# A helical minibinder against a Thermaceae CHRD domain

The target was a CHRD domain-containing protein from Thermaceae, possibly a single domain of a longer chain. The binder had 75 residues.

Target sequence: MKRRSVIRGLGLAGLGLAGMGQAQSTPGHAIVLSGGEIVPTAVDTPALAVVRVETDGRVLHIRGAVANLSGAFRDYTRDPVDDPALNARLTSAIHLHRGPKGQNGPLLQALKAVYGPDGRSATFVDRLELSPEDQARLRQGELYFDIHTALFRAGEIRGQILL

Starting binder: NRLPPELMTPEQKAAQRPQNRVYLIYLPRLDKMLPGIEASLKKAPTEAGKGIYREMKSLVELVKADLEASIAAVP

Backbone model:
């Protein structure tokens, strides 16, 4: 139980906290999700999502919005994937995945979303801490977002995170 | 075949970064997104619904500014 309040002057913990505060003030990285990035076949859709990622390379802070989707978000309670354990993790149709550009890859995290009243839009906000392996993927552009709809169950729009 | 930097247009300079080539494609599409969001904001029947569209508009404007800043930066 320790001496956090006592060591303000020498502050290695204080430097760590200052680093976290500076990471929160770091300029955001913009990502655009579009049907042209869907693999193996691009999707012809007017849908577009914008995502802003703020990160120190270890923690991702994610804010995004999507509009003009072709229809309803995929509902995994009515239209599950074949793997029940994976399906239980699909708590929204807005996902972060591991994979390089041009390849599909496994789910990293389903993102917390608020679906818009028109059923074709959403906002989403989330945060995650990356494993060291996923930190390396982030630096290499090997993490991507996608959004799944009833018409495009494997994904309607997609975009890589590029720092 | 590469022009020296002093002979490049601002667009040619920006396009040397792969991200900026993508941004140049998406900026006009972001501009086309905003009127639809604004129309949905006006039509939304509840403050909760309006709040969602306000957040979308704010974020699209913020991302657009980020893209423009990246394009305007010259080497």
């Amino acid at each position: 139980m320790k001496r956090r309040s006592v060591i303000r002057g020498l502050g290695l913990a204080g430097l760590g906290l200052a680093g976290m505060g500076q990471a929160q003030s770091t300029p955001g990285h913009a990502i655009v999700l579009s049907g042209g990035e869907i693999v193996p076949t691009a999707v012809d859709t007017p849908a577009l999502a914008v995502v802003r990622v703020e990160t120190d390379g270890r923690v991702l802070h994610i804010r995004g919005a999507v509009a003009n989707l072709s229809g309803a978000f995929r509902d995994y309670t009515r239209d599950p994937v074949d793997d029940p354990a994976l399906n239980a993790r699909l708590t929204s149709a807005i996902h972060l995945h591991r994979g390089p550009k041009g390849q599909n890859g496994p789910l990293l995290q389903a993102l917390k979303a608020v679906y818009g009243p028109d059923g074709r839009s959403a906002t989403f906000v989330d945060r995650l801490e990356l494993s060291p392996e996923d930190q390396a993927r982030l630096r290499q552009g090997e993490l991507y977002f996608d959004i799944h709809t009833a018409l495009f169950r494997a994904g309607e729009i997609r975009g890589q995170i590029l720092l | 075949n590469r022009l020296p930097p002093e002979l490049m247009t601002p667009e040619q300079k920006a396009a040397q970064r792969p991200q900026n080539r993508v941004y140049l494609i998406y900026l006009p599409r972001l501009d086309k997104m905003l009127p639809g969001i604004e129309a949905s904001l006006k039509k939304a029947p509840t403050e909760a619904g309006k709040g969602i569209y306000r957040e979308m508009k704010s974020l699209v404007e913020l991302v657009k500014a980020d893209l423009e800043a990246s394009i305007a930066a010259v080497p």

The site was a face of the target's strands, where nonpolar Val32, Leu48, Val50 and Ala65 were bordered by Arg52, Arg63 and a loop carrying Pro117. Two binder helices lay across it. All structures and binding effects here are model predictions, not experimental findings. Each trial made replacements in the parent, the best binder up to that point.

## The strand face and its borders

Trial 1 changed methionine 33 to tryptophan and aspartate 66 to asparagine. The methionine had rested on target Leu48, and the aspartate had formed a salt bridge with target Arg52. The mutant should, by prediction, bind far more avidly, and it became the parent. The binder shifted, Trp33 covered target Leu48 and Ala67, and Asn66 hydrogen-bonded to the backbone of target Gly28 and Ala30. Broader nonpolar cover and new backbone bonds may both have helped.

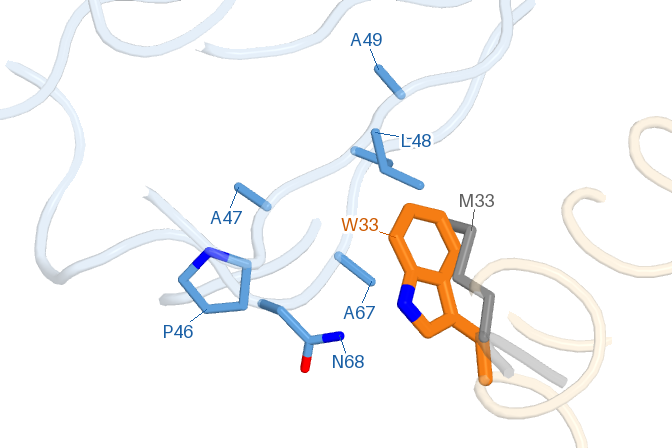
Methionine 33 to tryptophan near target Leu48 and Ala67, with the old side chain gray, the new one orange and target residues blue. The close-ups each come from a single predicted structure, whose polar contacts are dashed; the text goes by what most predictions agree on, which may be fewer bonds.

Trial 2 changed glutamate 47 to leucine, alanine 48 to asparagine and leucine 62 to methionine. Only the leucine had made substantial contact, with target Pro27, Gly28, Ala30 and Arg52. As for this combination, the binder ended up binding worse in the model. Met62 lost target Pro27 and Gly28, a possible cost, while the other replacements added little contact.

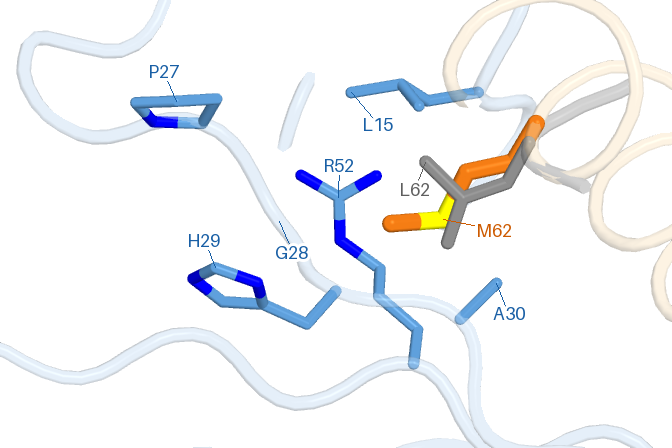
Leucine 62 to methionine near target Pro27, Gly28, Ala30 and Arg52.

Trial 3 changed glutamate 47 to tyrosine and glycine 49 to methionine. The glutamate had no stable contact, and the glycine had grazed target Pro117. The predicted binding verdict was neutral, so the parent stayed. Met49 settled against that proline, apparently too peripheral a gain to matter.

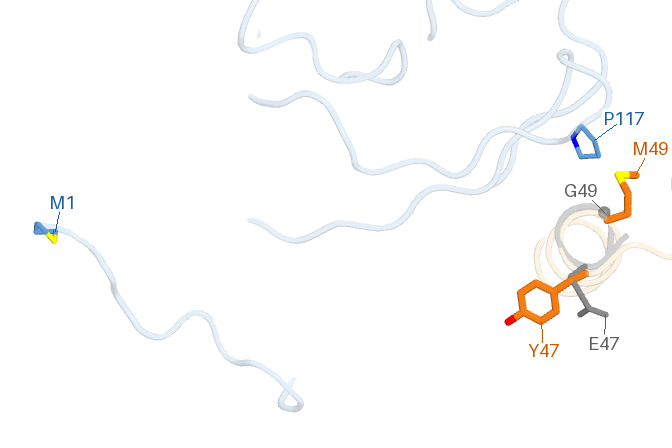
Glycine 49 to methionine and glutamate 47 to tyrosine, with target Met1 and Pro117.

Trial 4 changed arginine 17 to lysine, tyrosine 23 to tryptophan and glutamate 55 to aspartate. The arginine had been free. The tyrosine had touched target Ala30 and Val32, bonding to the former's backbone, and the glutamate had paired with target Arg63. Computationally, this set was predicted to weaken binding greatly. Trp23 kept the bond and reached target Ile31 and Val50, Asp55 lost the salt bridge, and the binder moved. The larger ring may have displaced it, though no replacement was isolated.

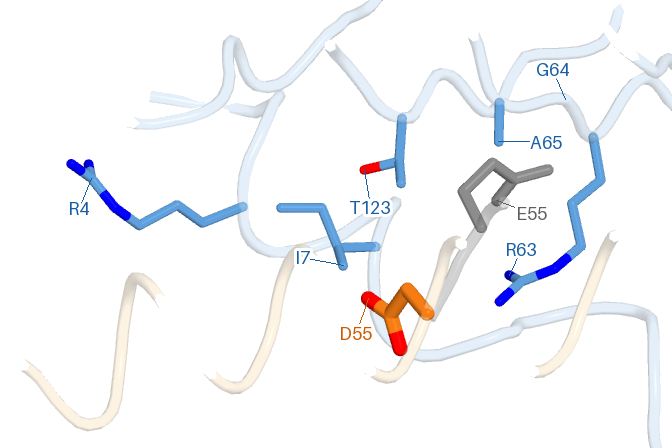
Glutamate 55 to aspartate near target Arg63, Ala65 and Thr123.

Trial 5 changed glycine 51 to glutamine and arginine 54 to glutamine. The glycine had brushed target Thr123, and the arginine had no lasting contact. Against the target, this form was predicted to perform on a par with the parent and was not kept. Neither glutamine engaged further, suggesting that both lay outside the working interface.

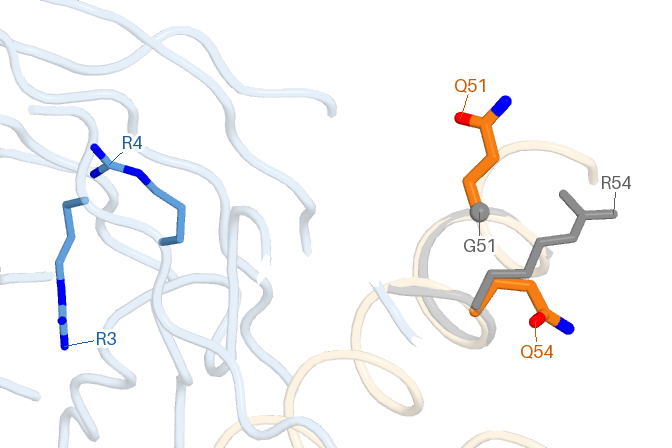
Glycine 51 and arginine 54 to glutamine, with target Arg3 and Arg4.

## The edge around target Ala30 and Ser34

Trial 6 changed tyrosine 23 to phenylalanine and tyrosine 26 to methionine. The first had hydrogen-bonded to target Ala30; the second had bonded to target Ser34 and covered Val32 and Leu48. The mutant should bind far less avidly, according to the model. Phe23 lost contact, and Met26 gave up both the Ser34 bond and target Leu48. Removing two hydroxyls together probably loosened this edge.

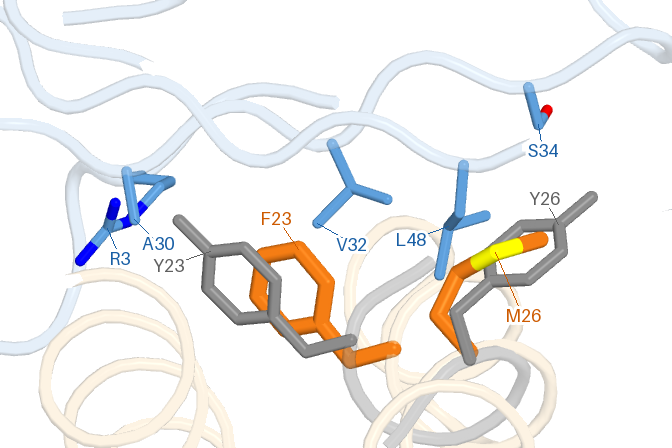
Tyrosine 26 to methionine and tyrosine 23 to phenylalanine near target Ala30, Val32, Ser34 and Leu48.

Trial 7 changed glutamine 19 to tyrosine and leucine 62 to tyrosine. The glutamine had bonded to the backbone of target Ala30, and the leucine had lain between target Pro27 and Arg52. The binder ended up with about the same predicted binding, leaving the parent in place. Tyr19 made no stable contact, but Tyr62 bonded to the backbone of target Gly28 in a shifted pose, perhaps compensating.

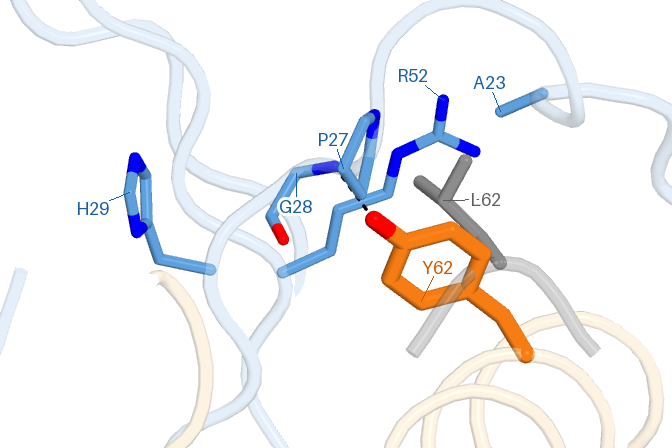
Leucine 62 to tyrosine near target Pro27, Gly28 and Arg52, with the old binder overlaid on the new pose.

Trial 8 changed glutamine 19 to glutamate and glycine 49 to lysine, the former bonded to target Ala30 and the latter skimming target Pro117. Looking at this pair, the computed verdict was strongly unfavorable. Neither charged residue found a partner, and the binder shifted. The Ala30 bond had also vanished harmlessly in trial 7, so the contacts did not explain the drop.

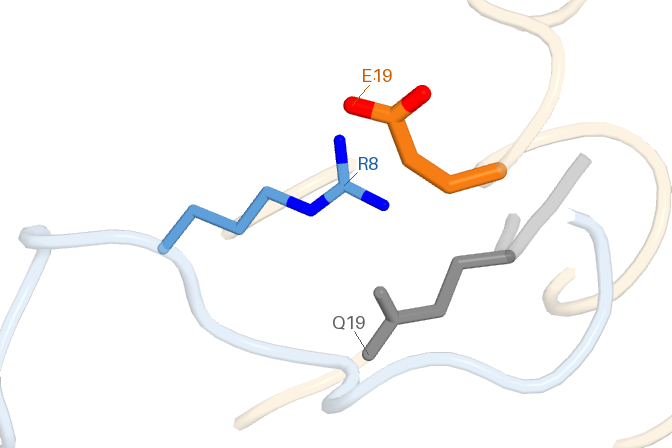
Glutamine 19 to glutamate with target Arg8, the old binder overlaid on the new pose.

Trial 9 changed glutamate 55 to phenylalanine and leucine 62 to tyrosine. Both had contacted target arginines, Arg63 and Arg52 respectively. In the computational screen, the pair was predicted to leave binding essentially unchanged, and was set aside. Phe55 lay against target Arg63, Thr123 and Val125, and Tyr62 again bonded to target Gly28. The salt bridge to Arg63 therefore seemed dispensable.

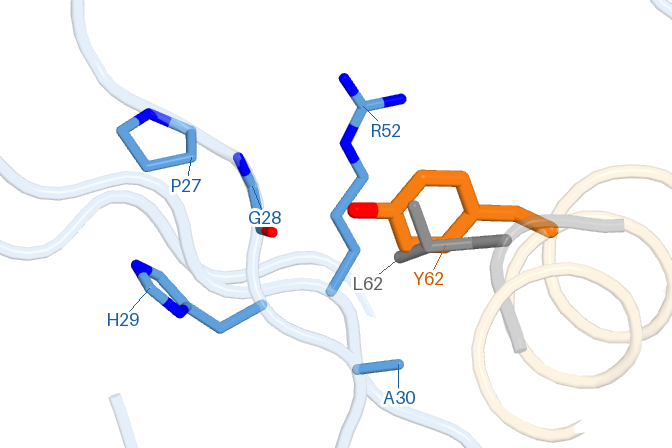
Leucine 62 to tyrosine near target Gly28, Ala30 and Arg52.

## The patch around target Val50 and Ala65

Trial 10 changed leucine 30 to isoleucine and valine 63 to tryptophan. Both had rested on target Val50, the leucine also on Leu48. This form performed far worse than the parent in prediction. Ile30 kept its partners, while Trp63 spread over target Ala30 and Val32 and bonded to Ile31. The pose shifted, suggesting that the ring was too bulky despite its extra contacts.

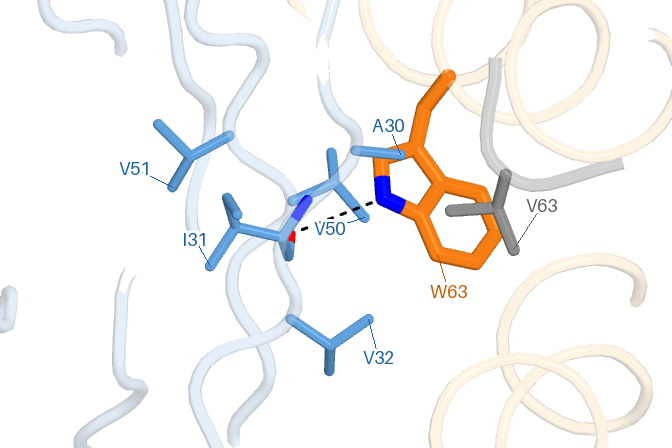
Valine 63 to tryptophan near target Ala30, Ile31, Val32 and Val50.

Trial 11 changed isoleucine 52 to valine and leucine 59 to aspartate. The isoleucine had covered target Ser121 through Thr123, and the leucine target Val50, Arg52, Gly64 and Ala65. The mutant was expected to bind much less avidly. Val52 scarcely reached the target, and Asp59 exchanged its packing for a salt bridge with target Arg63. One ion pair probably could not repay the surface lost by two shorter side chains.

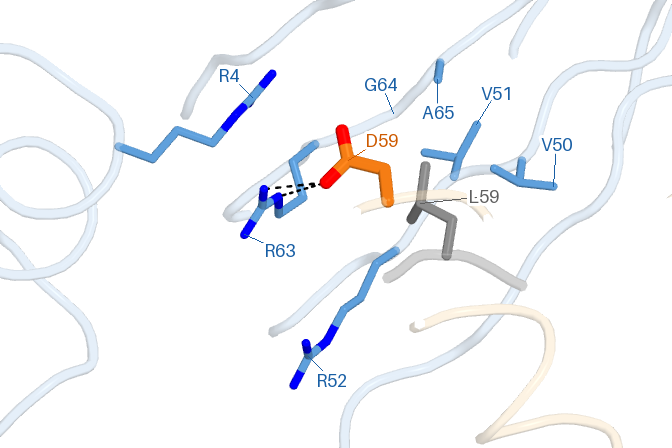
Leucine 59 to aspartate near target Val50, Arg52, Arg63 and Ala65.

Trial 12 changed tyrosine 53 to arginine and methionine 56 to lysine. The tyrosine had no persistent contact in this parent, while the methionine had covered target Ala65 through Ala67. Here the binder ended up with far worse modelled binding. Arg53 stayed free and Lys56 retained only target Ala65, plausibly because a charge suited this nonpolar patch poorly.

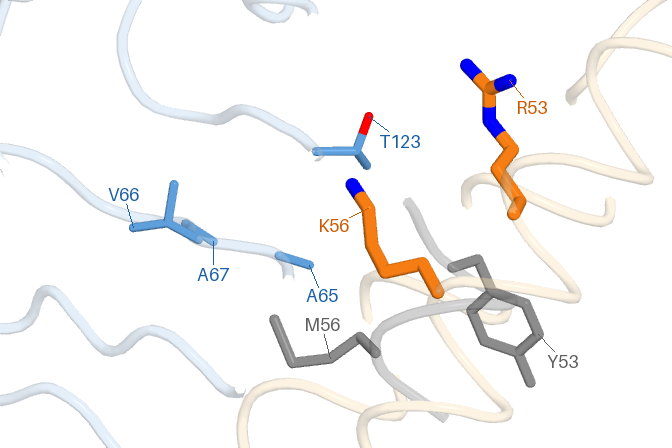
Methionine 56 to lysine and tyrosine 53 to arginine near target Ala65, Val66, Ala67 and Thr123.

## The charged rim and the Gly116 loop

Trial 13 changed asparagine 1 to glutamine and valine 22 to lysine. The asparagine had been free, and the valine had touched target Val32. The predicted verdict was favorable, and this design became the parent. Gln1 only grazed target Gly28, whereas Lys22 formed a salt bridge with target Glu37 despite the target's nearby Lys101. That pairing was the likelier contributor, though the binder also moved and its Gln19 and Tyr23 released target Ala30.

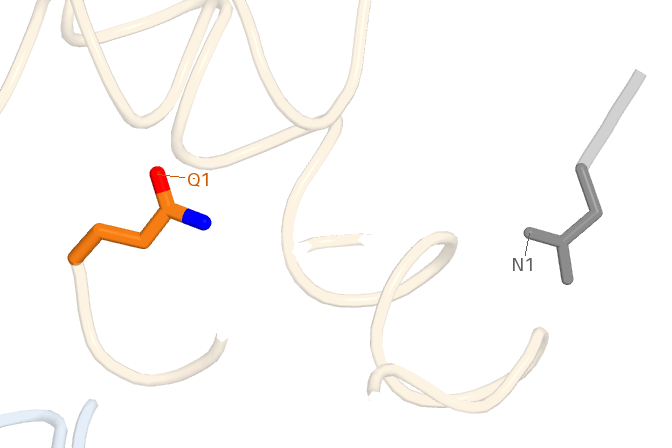
Asparagine 1 to glutamine, with the old binder overlaid on the new pose and no target residue close enough to draw.

Trial 14 changed glutamate 55 to aspartate and leucine 59 to arginine. The glutamate had paired with target Arg63, and the leucine had lain on Arg63 and Gly64. The screen predicted no real change in binding, so the parent remained. Asp55 lost the bridge, but Arg59 preserved the packing and bonded to the backbone of target Gly64 and Phe124, possibly offsetting repulsion from Arg63.

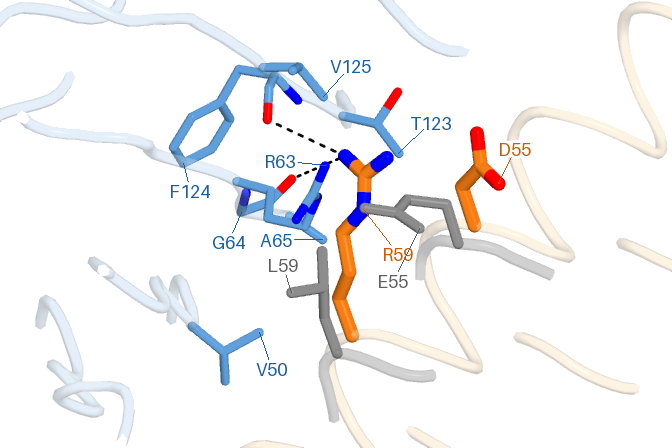
Leucine 59 to arginine and glutamate 55 to aspartate near target Arg63, Gly64, Thr123 and Phe124.

Trial 15 changed proline 18 to arginine, alanine 48 to glutamate and isoleucine 52 to phenylalanine. Only the isoleucine had touched the target, at Val114. This form was predicted to perform better than the parent, and all three replacements were carried forward. Phe52 spanned target Val114, Gly116 and Ser121 through Thr123. With the other two still free, the ring's broad coverage was the probable, though unisolated, cause.

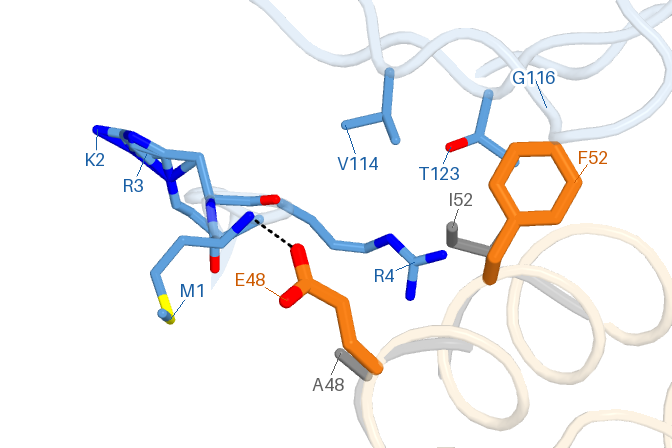
Isoleucine 52 to phenylalanine and alanine 48 to glutamate, with target Val114, Gly116 and Thr123.

## The surface between target Ala30 and Val50

Trial 16 changed valine 63 to phenylalanine and alanine 69 to glutamate. The valine had sat on target Ala30 and Val50, and the alanine had been free. The mutant should bind far less avidly by this modelling. Glu69 found no partner, while Phe63 added target Ile31 and Val32. As with tryptophan, crowding seemed likely.

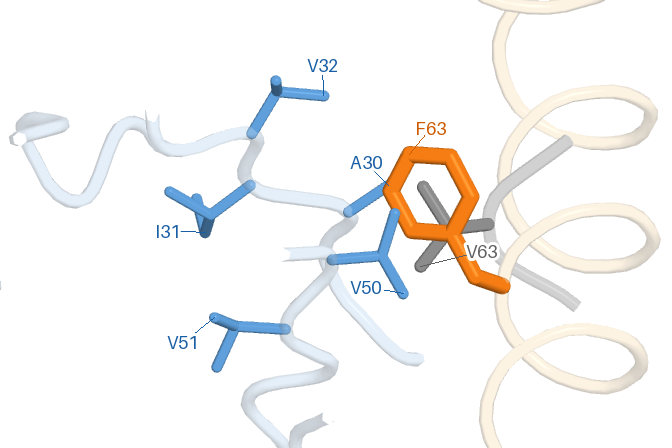
Valine 63 to phenylalanine near target Ala30, Ile31, Val32 and Val50.

Trial 17 changed tyrosine 23 to asparagine, lysine 42 to arginine and valine 63 to phenylalanine. Only the valine had held steady contact, with target Ala30 and Val50. With these, the binder ended up binding much worse in prediction. Asn23 bonded to target Ala30 and Phe63 reached target Val32, but binder Trp33 and Met56 left target Ala65. Bulk at position 63 was again the common suspect.

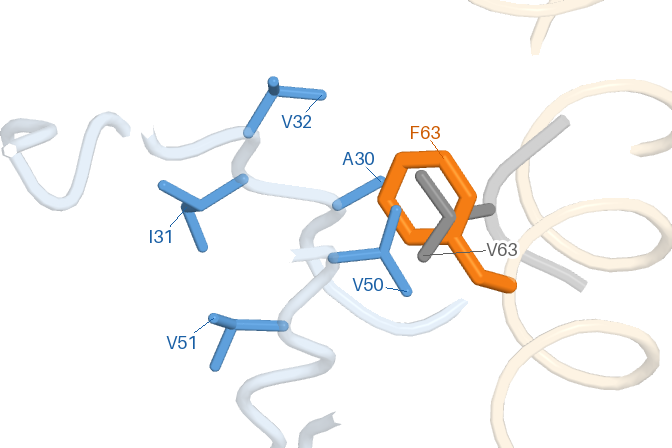
Valine 63 to phenylalanine, with target Ala30, Val32 and Val50.

Trial 18 changed valine 60 to alanine and leucine 67 to methionine. The valine had grazed target Val50, and the leucine had touched target Val32. The computed verdict was unfavorable. Both contacts persisted, although binder Trp33 lost target Leu48; the replacements' own contacts offered no explanation.

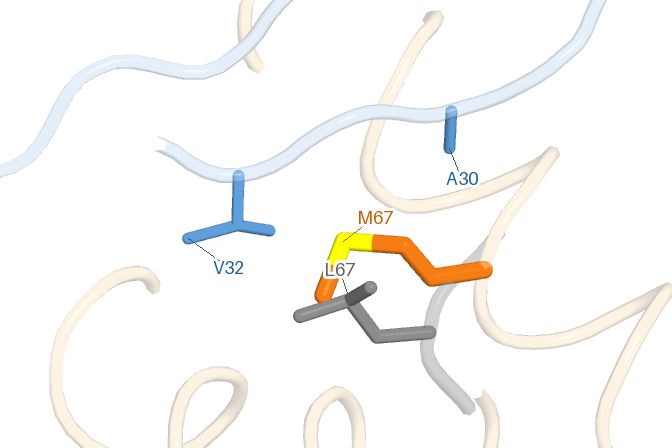
Leucine 67 to methionine near target Ala30 and Val32.

## What the target wants

The best design came from trial 15 and was predicted to bind far better than the start, with a confidently modelled interface. It carried Gln1, Arg18, Lys22, Trp33, Glu48, Phe52 and Asn66.

Final binder: QRLPPELMTPEQKAAQRRQNRKYLIYLPRLDKWLPGIEASLKKAPTEEGKGFYREMKSLVELVKANLEASIAAVP

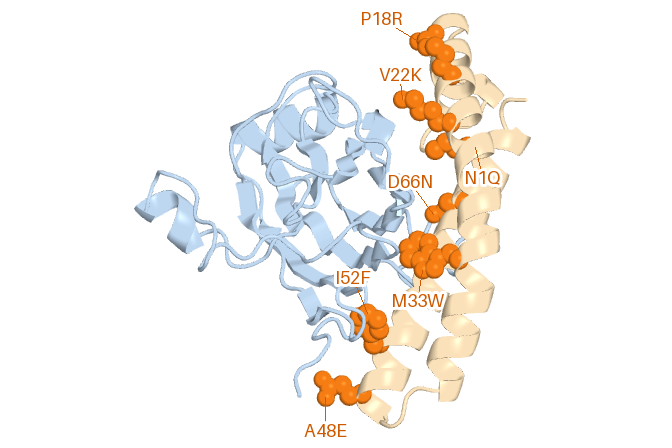
The final complex, with the target pale blue, the binder pale orange and the side chains that differ from the start as orange spheres.

The predictions favored broad aromatics at binder position 33, over target Leu48 and Ala67, and position 52, beside target Val114 and Gly116. Between them, nonpolar Leu30, Met56 and a compact Val63 covered the patch around target Val50 and Ala65. Position 59 appeared to need reach, accepting leucine or arginine. At the edges, the favored binder offered Tyr26 to target Ser34, Lys22 to target Glu37 and Asn66 to target Ala30 and Arg52, while binder Glu55's salt bridge seemed optional.

The predictions argued against aromatics at binder position 63, lysine at 56, and short side chains at 52 and 59. Every design replacing binder Tyr23 also fared badly, even after it had lost contact. Because replacements always came in groups, these preferences remained inferences.